Nanobody Binding to an MmcQ/YjbR Family DNA-Binding Protein

The surface this nanobody covers is assembled from several pieces of its target, an MmcQ/YjbR family DNA-binding protein from Pseudomonadota: an N-terminal helix and the loop after it, a helical region late in the chain, and the C-terminal tail. All structures and binding effects described here are computed, not measured.

Target sequence: MTPAQARQLALGLPGAVEKPHHDLTSFRLPGVKGRIFATMTPDGAELRAFIKDDDARDAWIAREPGAVQPLYWGGKRCGVKVLLAHAKPAWVQPLLAQAWRDNGGPRADVATLG

Starting nanobody: QVQLQESGGGLVQPGGSLRLSCAASGFTVSDSHMSWVRQAPGEGREWVSFINAFVGFTYYADSVKGRFTIARDNVKNTLYLLMDSLKSDDTAVYYCAKREIIETRPPYEYWGQGTQVTVSS

Co-folded model of the target and the binder:
């Protein structure tokens, strides 16, 4: 799938906004303390999703081993990375929805952002 | 011009069922990220369910999962929320929303006027 498709899936989630985060694009919930649920590398090769449950991370890696790898932050597993060249929207959408849920998405303020 | 009109709300007993409709004009429902959002008296808005534009995947808040079904009818250009096993906690105004995503600005939503659902014995 393309980086543009990945962006559409991430921003399609209720309340999701896009902001720079260091050299990455971040997808996050609104507000000053809105949590990041996913990021994308500048070259659009990797979508990184923050999934909190260990079993869920392992299940995604096992389901799509050619496209899904462990994501580490500070030496600790914090989610999965998705190689977009080997990814399909059909399973990336539920993966992103899980990251969104894990990072406060169901209770996010869904009011107009403009 | 984008317009959304909700209907199908009403008063229902606990355990009852309702079907909400959102008639859309000015865009194609199947090409859009669509959601249902509810607001109970004195509370913030709560996401209920959504269906995405590309593949039509559906997602549900944990509070409604297994009881509610989001659907779309491309011929009628209409979004539905089928609600079963209704509880008093489901009492709220239900809004249909279309999420607009373009490269040059932050995402924003178009909203309907809402339809009241009241679950009471």
């Amino acid at each position: 799938m393309t980086p543009a498709q990945a962006r559409q899936l991430a921003l399609g989630l209720p309340g999701a906004v896009e902001k720079p985060h260091h050299d990455l694009t971040s997808f996050r919930l609104p507000g000053v303390k809105g949590r990041i649920f996913a990021t994308m590398t500048p070259d659009g090769a990797e979508l990184r999703a923050f999934i909190k449950d260990d079993d869920a991370r392992d299940a995604w890696i096992a389901r799509e081993p050619g496209a899904v790898q462990p994501l580490y932050w500070g030496g600790k597993r914090c989610g999965v990375k998705v190689l977009l060249a080997h990814a399909k929207p059909a399973w990336v959408q539920p993966l992103l929805a899980q990251a969104w849920r894990d990072n406060g998405g169901p209770r996010a303020d869904v009011a107009t952002l403009g | 011009q984008v317009q959304l009109q909700e209907s199908g709300g009403g008063l229902v007993q606990p355990g009852g069922s309702l079907r909400l409709s959102c008639a859309a004009s000015g865009f194609t429902v199947s090409d859009s990220h669509m959601s249902w959002v509810r607001q109970a008296p004195g509370e913030g808005r709560e996401w209920v369910s959504f269906i995405n534009a590309f593949v039509g995947f559906t997602y549900y808040a944990d509070s409604v999962k297994g009881r509610f079904t989001i659907a779309r009818d491309n011929v009628k250009n209409t979004l539905y929320l089928l609600m079963d096993s209704l509880k008093s906690d489901d009492t709220a105004v239900y809004y249909c929303a279309k999420r607009e995503i373009i490269e040059t600005r932050p995402p924003y939503e178009y909203w309907g006027q809402g339809t009241q659902v009241t679950v009471s014995s």

Numbering runs sequentially along each chain, not by an antibody scheme. Target residues are always called such; the others belong to the binder. Each round is compared with the baseline, the best design so far, and substitutions carry forward only when they improve on it.

Round 1. When you put Phe54→Tyr and Arg99→Met into the binder, predicted affinity falls sharply. In the baseline, Phe54 of CDR2 rests against target Gln8 and Leu9, while Arg99 of CDR3 hydrogen-bonds to the backbone of target Leu11 and Ala16. The variant cannot be placed reliably. Methionine cannot donate those bonds, a plausible cause, but the two substitutions are not separated here.

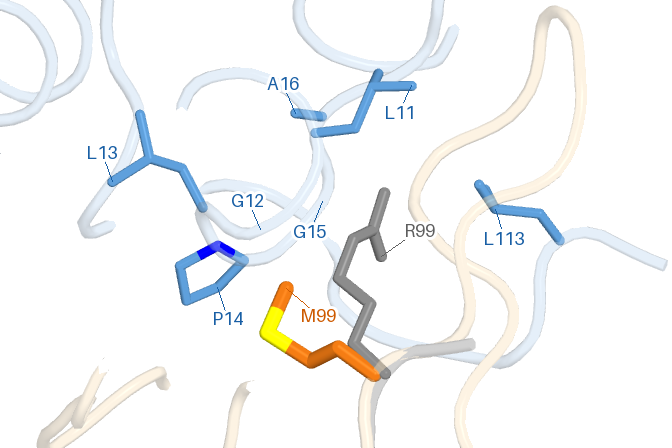
Arg99→Met laid onto the baseline pose, with the old side chain gray, the new one orange, and target residues, including Leu11 and Ala16, blue. The close-ups each come from a single predicted structure, whose polar contacts are dashed; a bond that most other predictions lack is treated as absent in the text.

Round 2. Arg99→Ser is evaluated alone, and the prediction is strongly unfavorable. Again no dependable pose emerges. Serine is probably too short to reach the backbone oxygens that arginine engages, or to cover target Gly12 and Gly15.

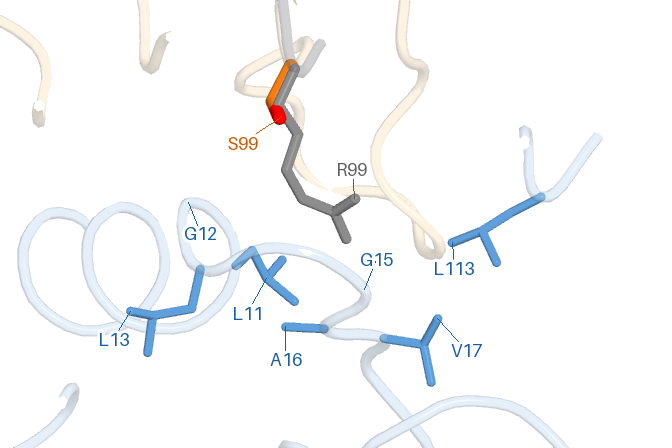
Arg99→Ser laid onto the baseline pose, near target Leu11, Gly12, Gly15 and Ala16.

Round 3. Swap in Val55→Phe and the binder is expected to bind much like the baseline. Valine, in CDR2, only grazes target Pro89 and Ala90, whereas phenylalanine settles against both. Meanwhile Arg99 loses its packing against target Ala16, which may offset the gain. Val55 stays.

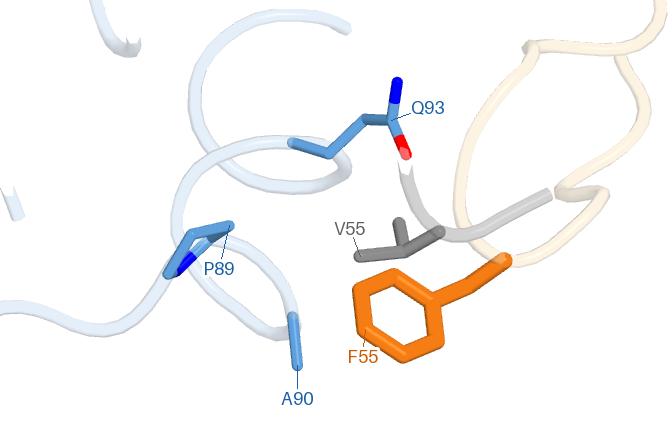
Val55→Phe beside target Pro89, Ala90 and Gln93.

Round 4. The model says Tyr59→Arg greatly weakens the interface. This CDR2 tyrosine lies across target Gln93, Pro94 and Ala97, and with arginine the binding position becomes uncertain. A flat ring likely suits this partly nonpolar helix face better than a flexible, charged chain.

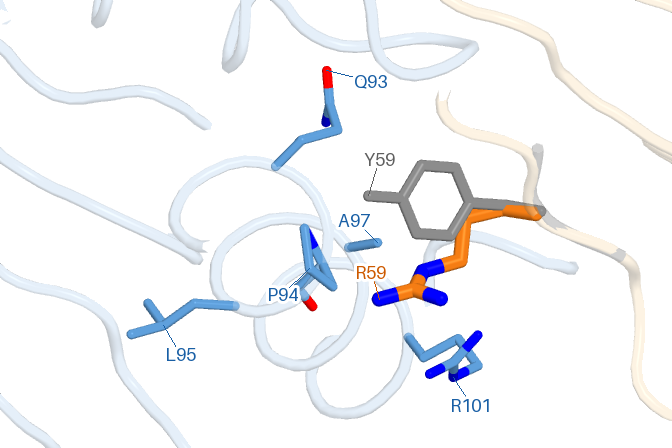
Tyr59→Arg laid onto the baseline pose, near target Gln93, Pro94 and Ala97.

Round 5. Ile101→Val seems, in the prediction, to help binding. In CDR3, isoleucine touches target Leu11. Valine keeps that contact and adds both packing and a backbone hydrogen bond with target Gln8. Being one carbon smaller may let the loop sit closer to the helix. Val101 enters the baseline.

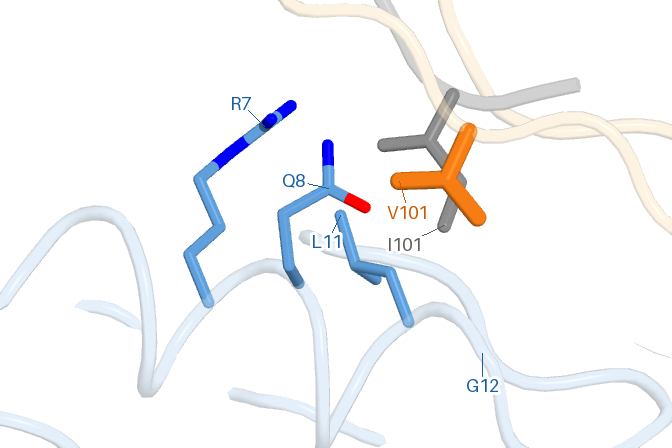
Ile101→Val beside target Gln8 and Leu11.

Round 6. Following Ser35→Thr and Phe57→Asp, the target is predicted to be bound far less well. Ser35 of CDR1 just brushes target Pro14, while Phe57 of CDR2 covers target Gln93, Pro94 and Ala97. The variant has no trustworthy pose. Replacing a ring with a small acid could cost packing and bury a charge, though threonine may contribute too.

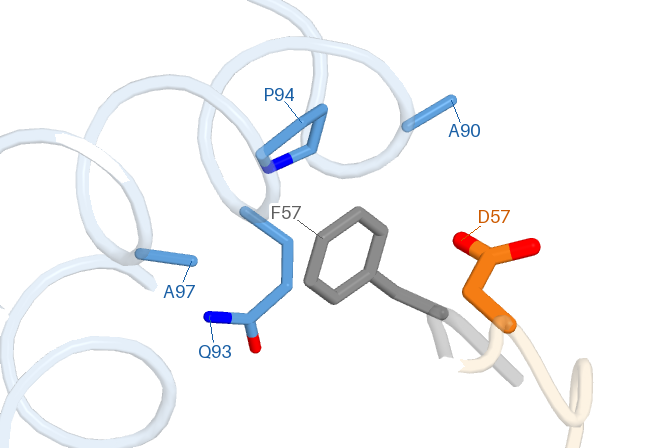
Phe57→Asp laid onto the baseline pose, near target Gln93, Pro94 and Ala97.

Round 7. When you put in Phe57→Met and Glu109→Asn, computed affinity drops steeply. The pair removes both the ring and a CDR3 glutamate that hydrogen-bonds to the backbone of target Gly15. With two substitutions and no reliable pose, this round cannot apportion the loss.

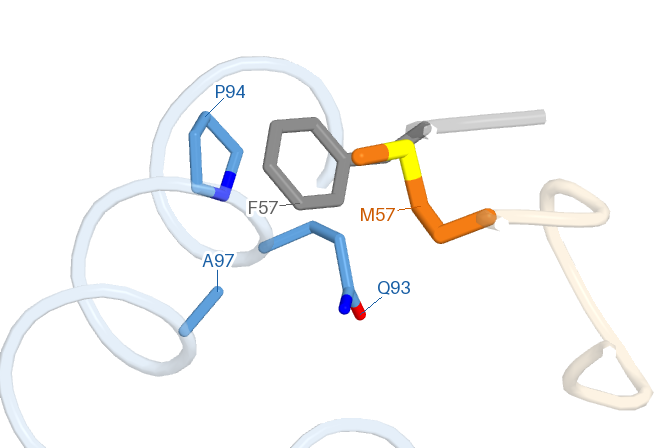
Phe57→Met beside target Gln93, Pro94 and Ala97.

Round 8. Phe57→Met is evaluated by itself, and the computed call is strongly unfavorable. The pose is again unresolved, even with Glu109 present. Methionine is hydrophobic, so that property alone seems insufficient: the surface around target Pro94 probably prefers a broad, rigid ring.

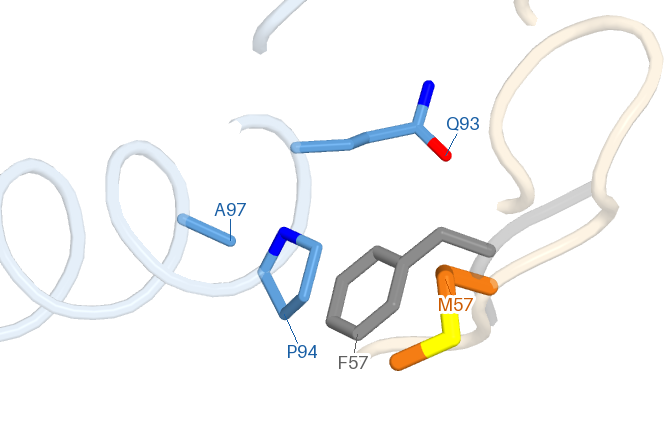
Phe57→Met alone, with target Gln93, Pro94 and Ala97.

Round 9. Swap in Val101→Ile and Ile102→Ser and the binder ends up weaker in the model. Isoleucine still touches target Gln8 and Leu11 but loses the backbone hydrogen bond to the former, consistent with round 5. Framework Trp47 also loses contact with target Trp100 and Pro106. New hydrogen bonds, from the Ser102 backbone to target Arg7 and from His33 to the backbone of target Gln8, apparently do not compensate.

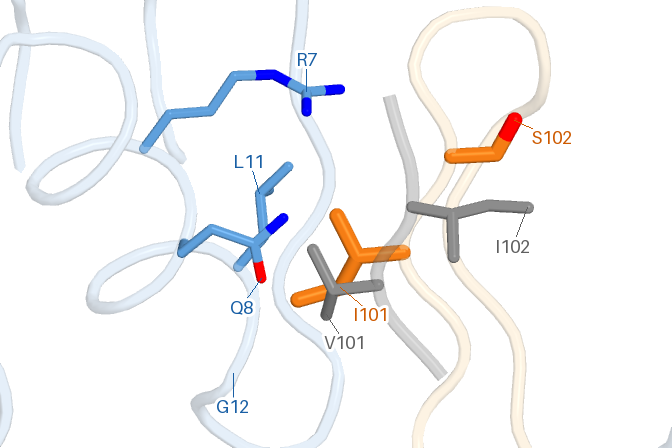
Val101→Ile and Ile102→Ser beside target Arg7, Gln8 and Leu11.

Round 10. The model says Phe54→Ile with Phe57→Tyr strengthens the interface. Position 54 still meets target Gln8 and Leu9, and position 57 still covers target Gln93, Pro94 and Ala97, so the contacts do not explain the gain. Tyrosine does preserve the ring that aspartate and methionine lack. Both substitutions join the baseline, with neither earning the credit alone.

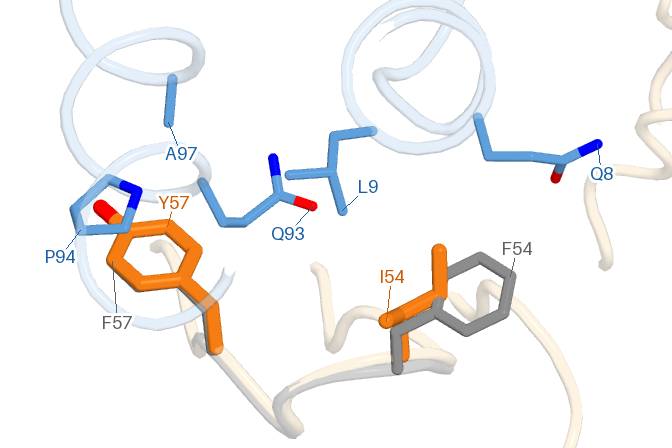
Phe54→Ile and Phe57→Tyr with target Gln8, Leu9, Gln93, Pro94 and Ala97.

Round 11. Asn52→Leu with Arg99→Val seems to hurt predicted binding badly. In the baseline, Asn52 of CDR2 hydrogen-bonds to target Gln93, and Arg99 bonds to the backbone of target Leu11, Leu13 and Ala16. Neither new side chain can make such bonds, and no convincing pose appears. Round 2 suggests that losing arginine could be enough.

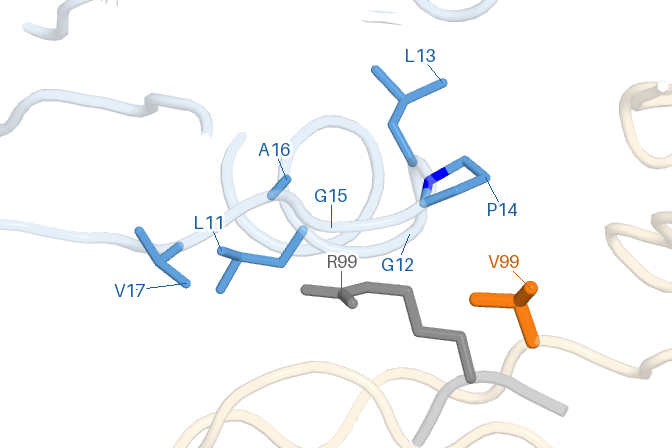
Arg99→Val beside target Leu11, Leu13 and Ala16.

Round 12. Following Glu109→Asp, the target is expected to be bound much more weakly. Glutamate reaches the backbone of target Gly15, while aspartate merely skims target Leu113. The salt bridge between Asp62 and target Arg101 also disappears. Since the charge is unchanged, reach is the likely issue in this baseline.

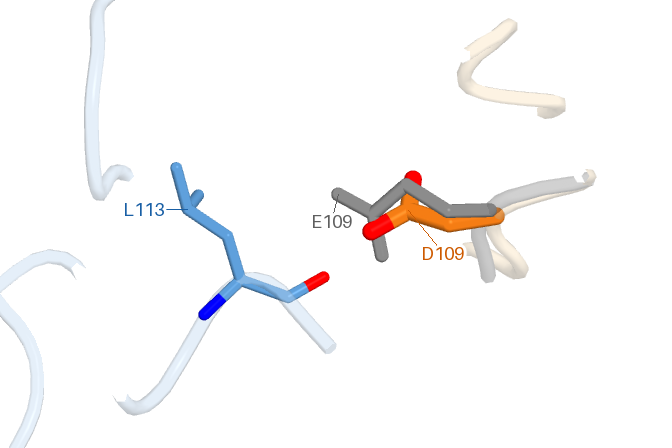
Glu109→Asp near target Leu113, with the old binder laid onto the new pose.

Round 13. When you put Asn52→Pro into the binder, predicted affinity rises. Proline gives up the hydrogen bond to target Gln93 but stays against it. Tyr57 gains a hydrogen bond to the backbone of target Ala90, Phe50 meets target Gly12, and Tyr59 meets target Ala97. In exchange, Trp47 loses hydrogen bonds to target Pro106 and Ala108, and Phe50 leaves target Trp100. Proline may hold CDR2 in a shape that serves its neighbors. Pro52 is kept.

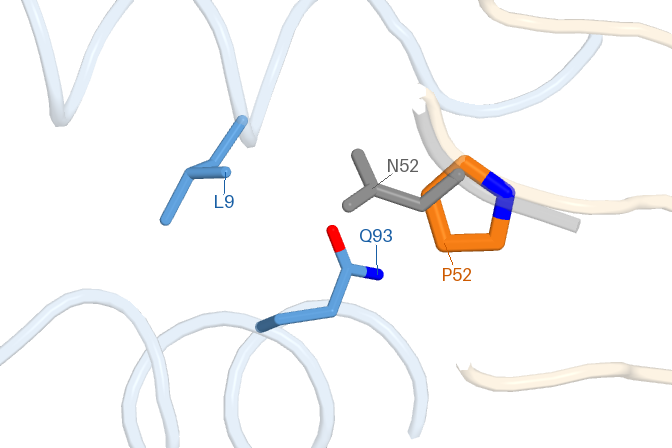
Asn52→Pro beside target Leu9 and Gln93.

Round 14. Val101→His and Ile102→Asp are evaluated together, and the prediction is strongly unfavorable. Histidine still touches target Leu11 and hydrogen-bonds to target Gln8, but the bond from the binder's backbone is gone. So are the bonds that the backbones of Ile102 and Arg105 make to target Arg7 in this baseline. An acid near arginine looks attractive, yet the pair probably disturbs how CDR3 sits.

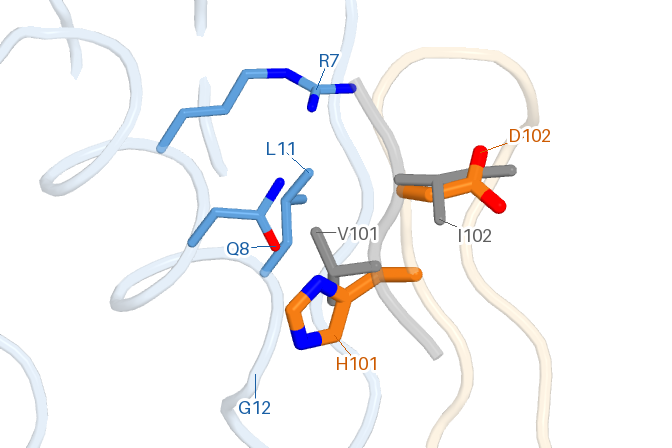
Val101→His and Ile102→Asp beside target Arg7, Gln8 and Leu11.

Round 15. Swap in Pro52→Leu and Val55→Tyr and the binder is predicted to end up weaker. Leucine still touches target Gln93, and tyrosine reaches target Leu9, Pro89, Ala90 and Gln93, where valine has no lasting contact. However, the pose shifts and the contacts gained in round 13 are lost, although others form. The added bulk may push CDR2 out of a better fit.

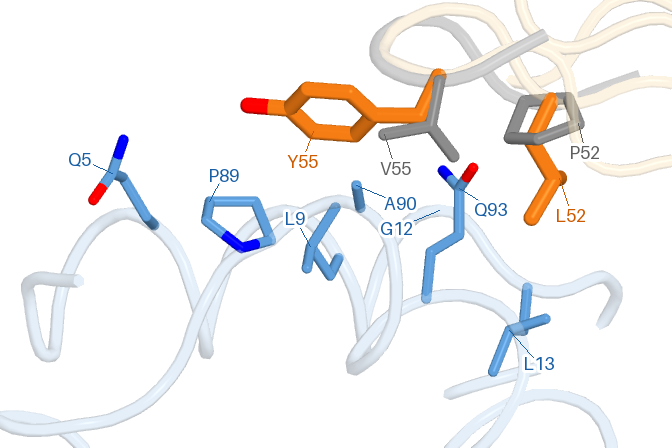
Pro52→Leu and Val55→Tyr with target Leu9, Pro89, Ala90 and Gln93.

Round 16. The model says Ile102→Arg with Glu109→Asp strengthens the interface, and both are kept. Position 102 retains its backbone hydrogen bond to target Arg7. Unlike in round 12, Glu109 already lacks its bond to target Gly15 and only grazes target Leu113, as aspartate does, so shortening it may now cost little. The contacts leave the gain unexplained: Val101 and Arg105 lose backbone hydrogen bonds, and Lys65 approaches the like charge of target Arg101.

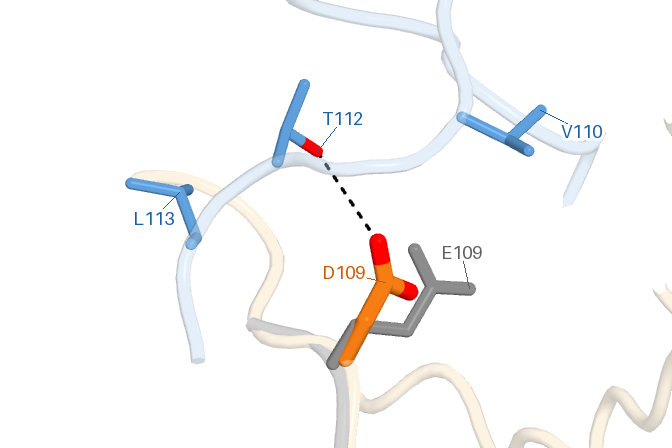
Glu109→Asp near target Val110, Thr112 and Leu113.

The best design overall carries Asn52→Pro, Phe54→Ile, Phe57→Tyr, Ile101→Val, Ile102→Arg and Glu109→Asp. It is predicted to bind far better than the start, with a confidently modelled interface.

Final nanobody: QVQLQESGGGLVQPGGSLRLSCAASGFTVSDSHMSWVRQAPGEGREWVSFIPAIVGYTYYADSVKGRFTIARDNVKNTLYLLMDSLKSDDTAVYYCAKREVRETRPPYDYWGQGTQVTVSS

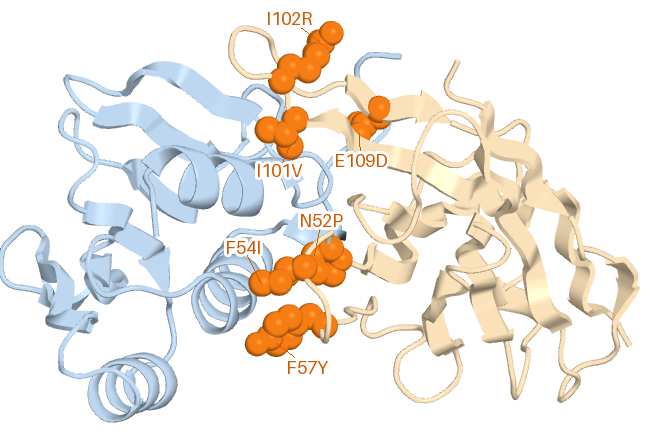
The final complex, with the target pale blue, the binder pale orange, and side chains that differ from the start as orange spheres.

What does this target want? The predictions favor arginine at binder position 99 to engage the exposed backbone around target Leu11 to Ala16, and aromatic rings at 57 and 59 against the helix bearing target Gln93 and Ala97. They favor proline at 52 and a compact valine at 101. Ile54 with Tyr57, and Arg102 with Asp109, are supported only as pairs. Framework Val37, Arg45 and Trp111 cover target Val110, and Trp47 and CDR2 Phe50 cover target Pro14, though none is varied here.

The predictions argue against replacing Arg99, removing either ring, or shortening Glu109 while it reaches the target backbone. Extra bulk at 55 brings no predicted benefit, a reminder that touching more of the target need not mean binding it better.